# Side-chain replacements in a nanobody against ribosome-binding factor A

The target was bacterial ribosome-binding factor A, which assists maturation of the small ribosomal subunit.

Target sequence: MESIRQRKIADQIKKLVSLIVDQKIKDPNKGFITVTHVKMSGDLRIASIYFSVLGDKEQAQKSLQVLNRAKNFIRSEMAPHLKLRFIPELRFFIDDTLEYANHIEQLLAKIKKQENEK

Starting nanobody: QVQLVESGGGLVQAGGSLRLSCAASGSTSGIDSMGWYRQAPGKQRELVAAINSRGRTYYGDFVKGRFTISRGNAKNTVYLQMNSLSVEDTAVYYCAANLWTASGRLGRYWGQGTQVTVSS

Modelled complex:
Amino acid sequence: MESIRQRKIADQIKKLVSLIVDQKIKDPNKGFITVTHVKMSGDLRIASIYFSVLGDKEQAQKSLQVLNRAKNFIRSEMAPHLKLRFIPELRFFIDDTLEYANHIEQLLAKIKKQENEK
Amino acid sequence: QVQLVESGGGLVQAGGSLRLSCAASGSTSGIDSMGWYRQAPGKQRELVAAINSRGRTYYGDFVKGRFTISRGNAKNTVYLQMNSLSVEDTAVYYCAANLWTASGRLGRYWGQGTQVTVSS
Repeated sequence: MESIRQRKIADQIKKLVSLIVDQKIKDPNKGFITVTHVKMSGDLRIASIYFSVLGDKEQAQKSLQVLNRAKNFIRSEMAPHLKLRFIPELRFFIDDTLEYANHIEQLLAKIKKQENEK
Repeated sequence: QVQLVESGGGLVQAGGSLRLSCAASGSTSGIDSMGWYRQAPGKQRELVAAINSRGRTYYGDFVKGRFTISRGNAKNTVYLQMNSLSVEDTAVYYCAANLWTASGRLGRYWGQGTQVTVSS
């Protein structure tokens, strides 16, 4: 489904956007953003950037607004580091899949162990 | 898997100070951030403070400069210095860590919590 080139560029963009957001966006409503993954369109023109925010859903919406207002700045900052014909359009999405990992990891390990024993 | 162990909670008079500690053990190499949440009876759990692997900090608005989060030298221990405590700070304080799993996904781990009680 996703090409090797799409994955490589997605990994690059994940790293670049993570640093730019953490270190260069100074908006007080930013919150504490972690980029969780990036998906590239097939033509490499769109980067879908998924992120998690420490805090509640209200803070997550504020963080989304900050990222949307900063789209052009983020594109400008990452552009010199990408060898692409077109710098992709950025689309930001809240990733709310973080869970109580202590319990969930234990359950998943039990399921994987049972599958291996079949 | 990661275990988080809090310490430093207890009873303190209003205006006093406490220092909370949280130590992460186990597979800690992928830690992205650590922080503190609190939950008072009948209230939702709320973010108090967090610090990421690059040293950037974040504080909830209610902190108002009274608390300071810091990280130990090994980066798998986090401290919360709490000054000028008031009765409204009474809650169970939970350590949390976000870390990258072997599958490449970000997970959140929670400690068992430590009680902080502020008497008037």

The site comprised target loop residues K30, G31, F32 and L54, strand residues T34 and T36, and helical surfaces around D22 and L98. Numbering is sequential along each chain, and residues below are the nanobody's unless assigned to the target.

All structures and outcomes were computed from comparisons of predicted interfaces, not measured. Each trial modified the template, the best design so far.

## Trial 1: S33V and N98Y

S33V with N98Y probably impaired predicted binding. S33 in CDR1 had rested against target F32, while N98 in CDR3 had grazed target L54 and L98. The variant could not be placed reliably, leaving the cause unclear.

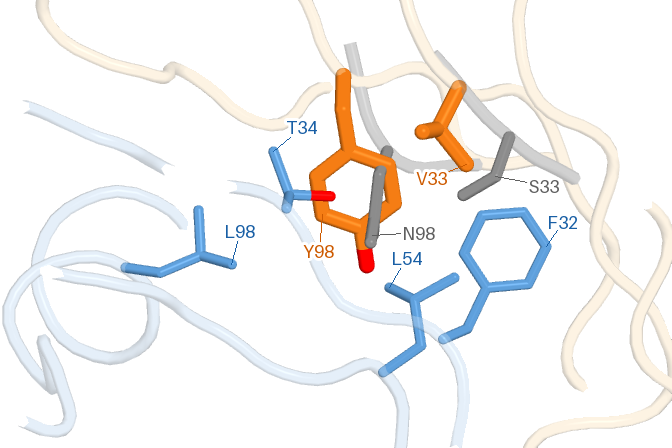
N98Y and S33V (old side chains gray, new orange) with target F32, T34, L54 and L98 (blue). The close-ups each come from a single predicted structure, whose polar contacts are dashed; the discussion ignores those that don't recur across predictions.

## Trial 2: A50V and R56S

With A50V and R56S, modelled association seemed to deteriorate. In CDR2, A50 had contacted target F32, and R56 had formed a salt bridge with target D22. Valine adds bulk and serine removes charge, but the uncertain pose implicated neither specifically.

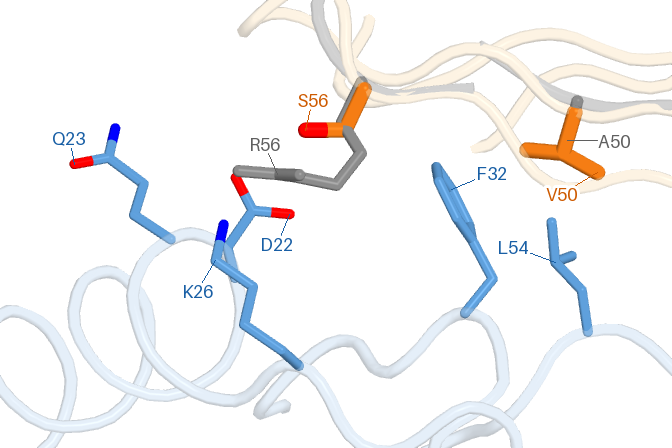
R56S and A50V, overlaid on the template pose, with target D22 and F32.

## Trial 3: S33I and R54V

S33I and R54V seemed to hurt predicted binding. S33 had touched target F32, and R54 in CDR2 had paired with target D22. No dependable pose emerged, but valine cannot form that salt bridge, a plausible cost.

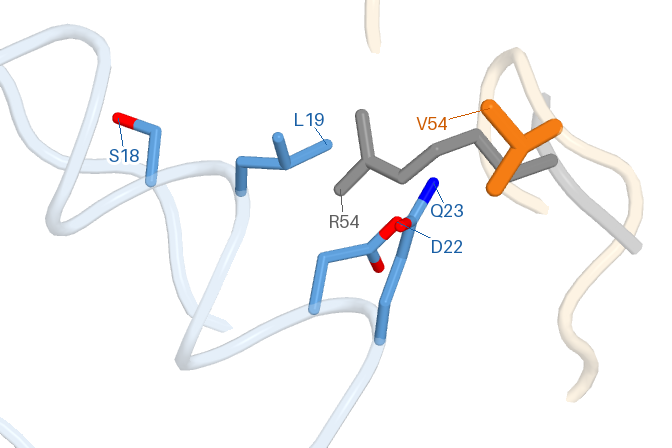
R54V with target S18, L19 and D22.

## Trial 4: N52W and W100Y

The prediction for N52W with W100Y was a probable impairment. N52 in CDR2 had hydrogen-bonded to target D22 beside target F32, and W100 in CDR3 had covered target T34 and T36. Tryptophan may fit poorly at 52, although the new geometry was unresolved.

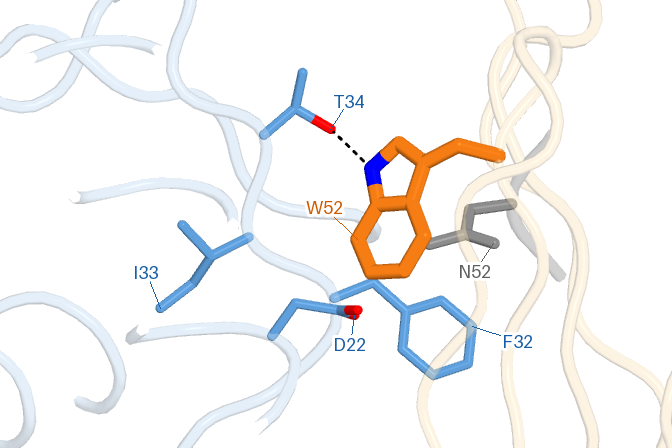
N52W with target D22, F32 and T34.

## Trial 5: S33F and W100F

With S33F and W100F, computed association seemed to improve. F33 kept the contact with target F32 and reached target L54, while F100 retained target T34 and T36 and added target K14. Either phenyl ring may have improved nonpolar packing. Both replacements entered the template.

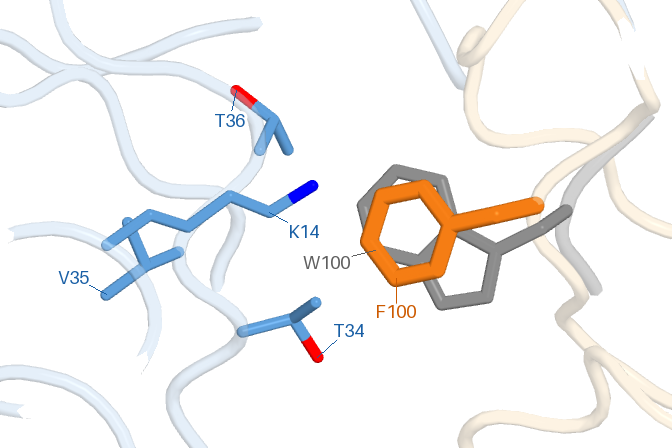
W100F with target K14, T34 and T36.

## Trial 6: N52Y and R108L

N52Y and R108L seemed to hurt predicted binding severely. N52 had bridged target D22 and F32, and R108 in CDR3 had lain against target L98 and N102. A ring at 52 may have disrupted the hydrogen bond, but the pose was too uncertain to tell.

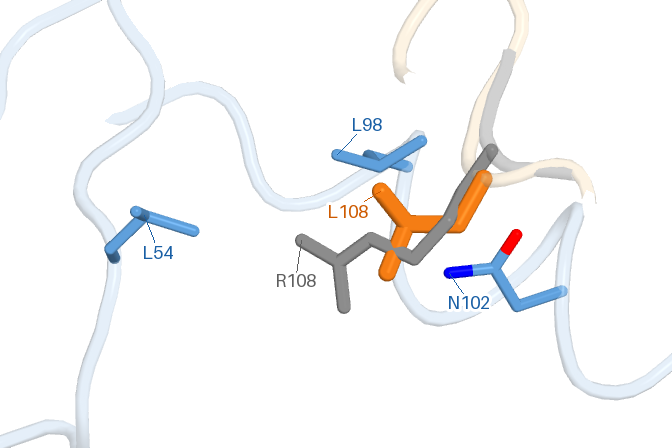
R108L, overlaid on the template pose, with target L54, L98 and N102.

## Trial 7: R56F and N98L

R56F with N98L probably caused a large impairment in modelled binding. R56 had paired with target D22 and touched target F32, near the like-charged target K30; N98 had skimmed target L98. Without a reliable pose, the contacts offered no explanation.

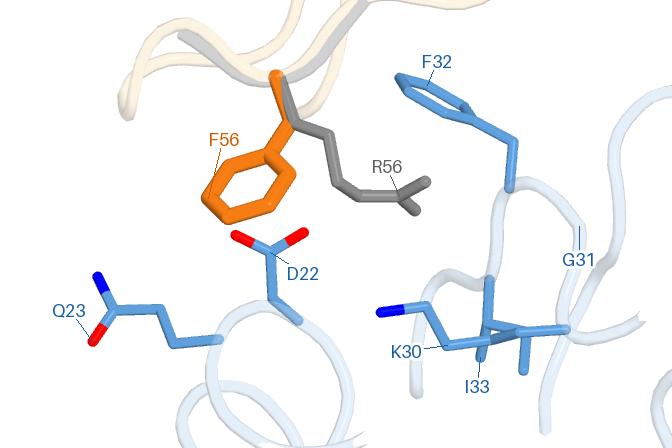
R56F, overlaid on the template pose, with target D22, K30 and F32.

## Trial 8: F33S, Y58G and G107L

With F33S, Y58G and G107L, predicted association seemed to improve. The restored S33 kept target F32 but lost target L54. Removing the Y58 ring from CDR2 left little contact there with target F32, and CDR3 position 107 still only brushed target L98. These contacts did not explain the gain. All three replacements were carried forward.

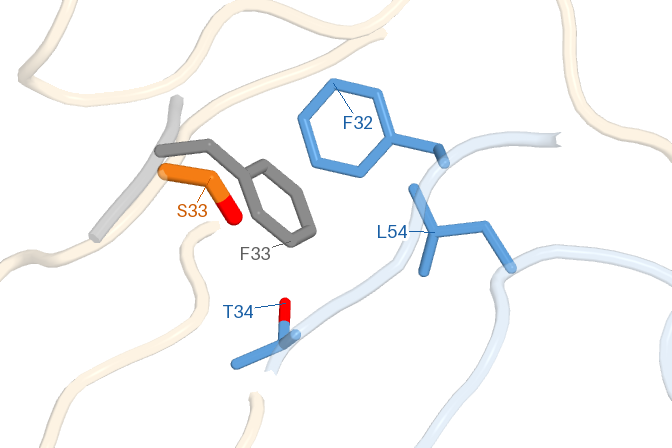
F33S with target F32, T34 and L54.

## Trial 9: S53P and R54S

S53P and R54S seemed to hurt computed binding greatly. Position 54 exchanged its salt bridge with target D22 for a hydrogen bond and lost target S18, while S33 lost target F32. The missing charge offered a likely reason, although proline, making no steady contact, could also have constrained CDR2.

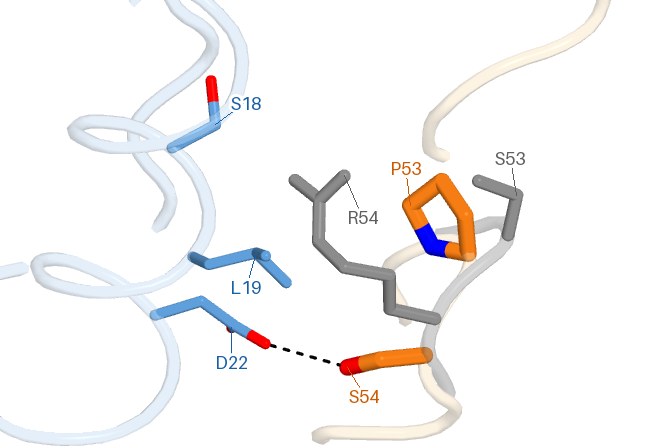
R54S and S53P with target S18, L19 and D22.

## Trial 10: G58Y and L107S

G58Y with L107S was a probable improvement in predicted binding. The restored tyrosine covered target G31 and F32, and R54 gained packing against target L19 and D22. S107, like leucine, only grazed target L98, so closer CDR2 packing was a plausible explanation. The template now differed from the start by W100F and G107S.

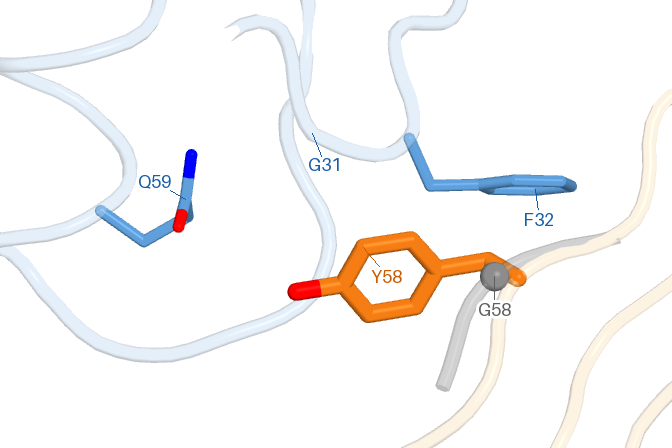
G58Y with target G31, F32 and Q59.

## Trial 11: D32H and N52M

With D32H and N52M, modelled association seemed to deteriorate sharply. D32 in CDR1 had hydrogen-bonded to target T34, and N52 to target D22. Methionine cannot reproduce the amide's bond, which may have contributed, although no trustworthy pose was obtained.

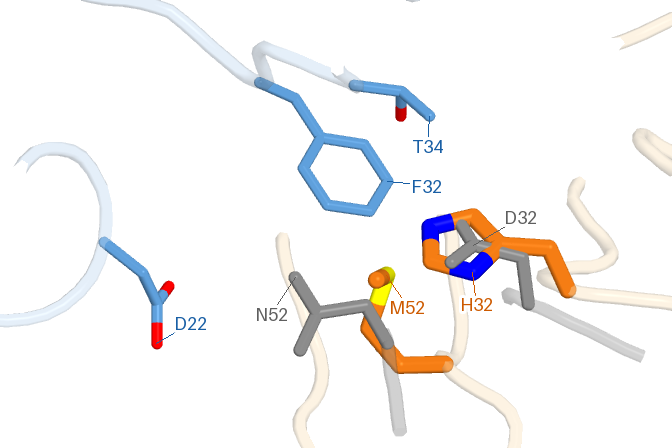
N52M and D32H with target D22, F32 and T34.

## Trial 12: R54S, Y58G and S107L

R54S, Y58G and S107L seemed to hurt predicted binding badly. S54 kept only a hydrogen bond to target D22, G58 scarcely reached target F32, and L107 brushed target A101. R56 gained a salt bridge to target D22, apparently without compensating. This variant was the trial 8 design plus R54S, so the size of the drop suggested that R54 mattered.

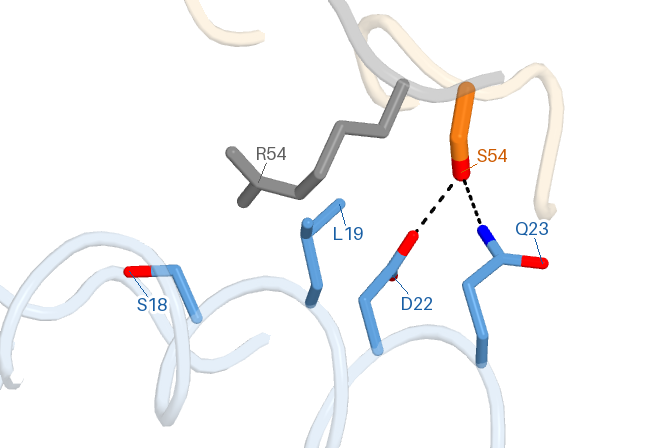
R54S with target S18, L19 and D22.

## Trial 13: A50W, Y58M and R105Q

For A50W, Y58M and R105Q, the computed outcome was a probable large impairment. A50 and Y58 had both contacted target F32, whereas R105 in CDR3 had hardly reached target T97. Tryptophan may have crowded target F32, but the variant's placement was uncertain.

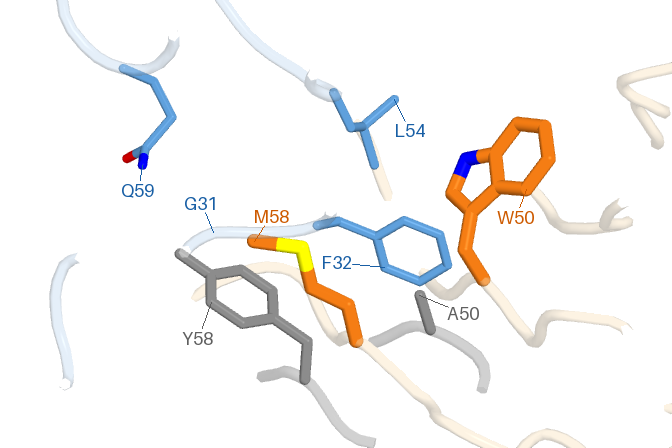
Y58M and A50W with target G31, F32 and L54.

## Trial 14: Y58N and R108K

With Y58N and R108K, predicted association seemed to weaken. In a different pose, N58 touched target F32 and bonded to the target D22 backbone. Position 108 left target L98 and a salt bridge with target E99 for target V53, G55 and D96. The new polar contacts apparently did not make up for the old arrangement.

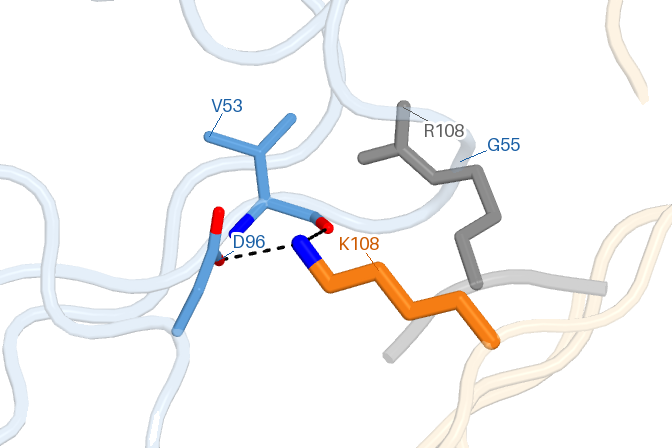
R108K with target V53, G55 and D96, the template overlaid on the new pose.

## Trial 15: Y58F and N98Y

Y58F and N98Y seemed to hurt modelled binding. F58 preserved contact with target G31 and F32, and Y98 settled against target L54 and L98. However, D32 lost its hydrogen bond to target T34 and R54 its packing against target D22, suggesting that the added contact disturbed the fit elsewhere.

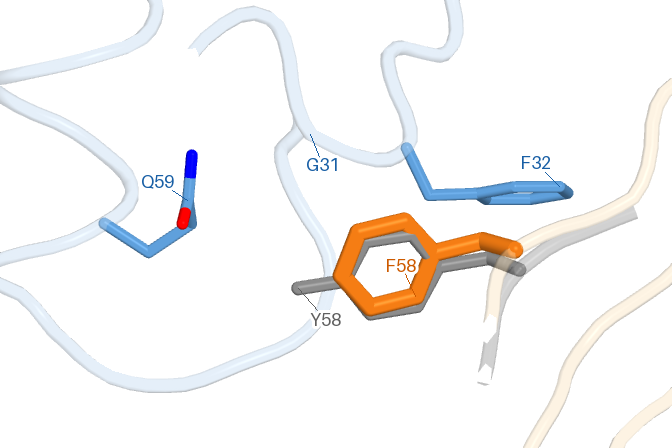
Y58F with target G31, F32 and Q59.

## Trial 16: N52K and R108I

N52K with R108I probably impaired predicted binding greatly. Position 52 switched its hydrogen bond from target D22 to target T34, and position 108 traded target L98 and E99 for target L54 and G55. The pose shifted: framework Y37 met target L54 in place of L47, and R54 lost target S18 and L19. Either lost polar anchor could have been responsible.

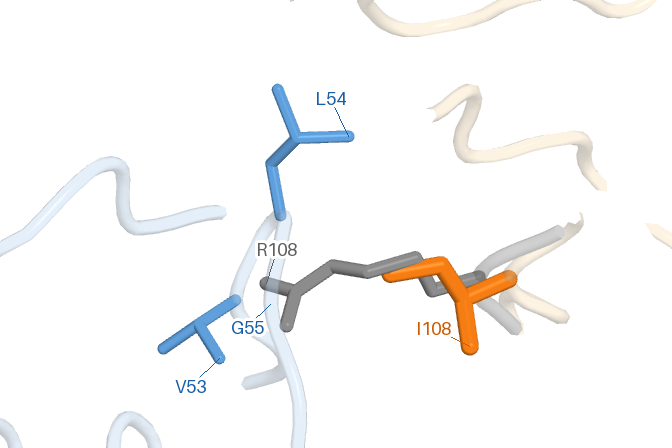
R108I with target V53, L54 and G55, the template overlaid on the new pose.

## Trial 17: R56K, G104A and R105T

With R56K, G104A and R105T, computed association seemed to deteriorate. K56 remained against target D22 and near the positive target K30, but lost target F32 and a backbone hydrogen bond to target G31. Both CDR3 positions were peripheral, so lysine may have been the liability, keeping the repulsion with less contact.

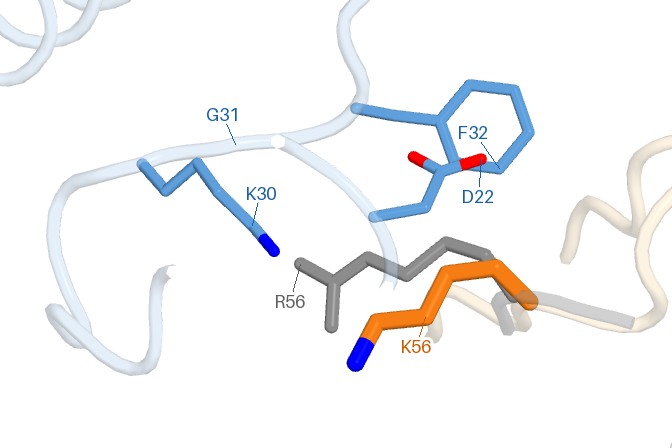
R56K with target D22, K30, G31 and F32.

## Trial 18: R105G and S107A

R105G and S107A seemed to hurt predicted binding severely. Their marginal contacts with target T97 and L98 disappeared, and a shifted pose separated D32 and F100 from target T34. Such light contacts hardly explained the shift; CDR3 conformation may have changed.

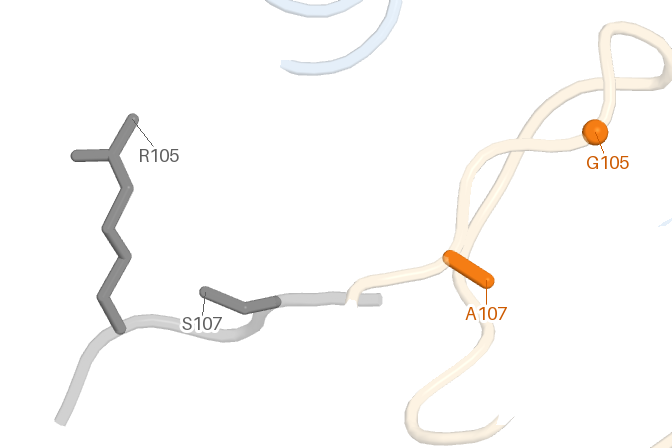
S107A and R105G, the template overlaid on the new pose.

## Trial 19: S53I and R56F

S53I with R56F gave a probable improvement in modelled binding. Position 53 still made no steady contact. F56 lay against target D22, K30 and F32, plausibly replacing charge repulsion with packing, although hydrogen bonds to target G31 and T34 were lost. The contrast with trial 7 suggested that the accompanying replacement or the template mattered. Both replacements were kept.

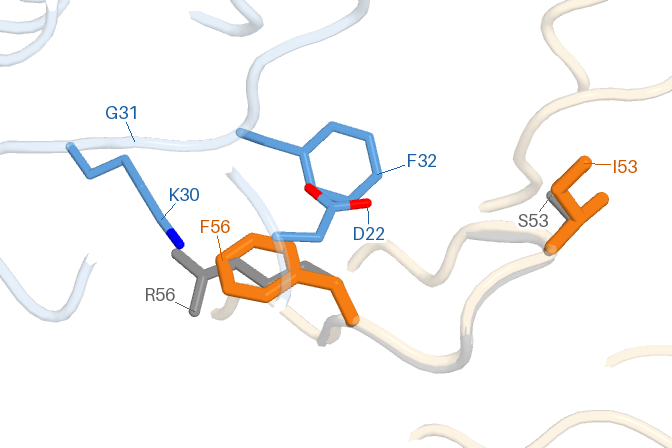
R56F and S53I with target D22, K30, G31 and F32.

## The resulting design

The best design came from trial 19, carried S53I, R56F, W100F and G107S, and was predicted to bind far better than the start.

Final sequence: QVQLVESGGGLVQAGGSLRLSCAASGSTSGIDSMGWYRQAPGKQRELVAAINIRGFTYYGDFVKGRFTISRGNAKNTVYLQMNSLSVEDTAVYYCAANLFTASGRLSRYWGQGTQVTVSS

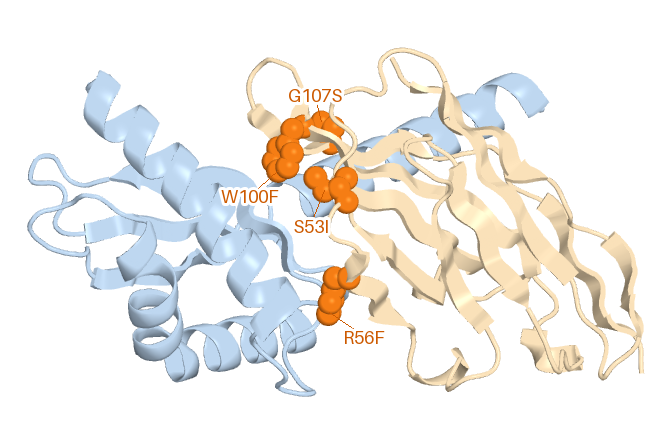
The final complex, with the target pale blue, the nanobody pale orange and side chains differing from the start as orange spheres.

## What the target wants from a binder

The predictions favored an interface built around target D22 and F32. At target D22, they favored arginine at 54 for a salt bridge and asparagine at 52 for a compact hydrogen bond. Target F32 was best surrounded by S33, a small A50 and aromatic rings at 56 and 58, with the uncharged F56 also suiting target K30.

Elsewhere, the favored design placed hydrophobic F100 and L106 over target T34 and T36, and paired R108 with target E99. Framework L47 and W110 met target L54 and N102, respectively.

The predictions disfavored variants that enlarged 50, 52 or 98, put valine or isoleucine at 33, or replaced R54, R105 or R108. Because replacements were tried in combination, these individual preferences remain inferences.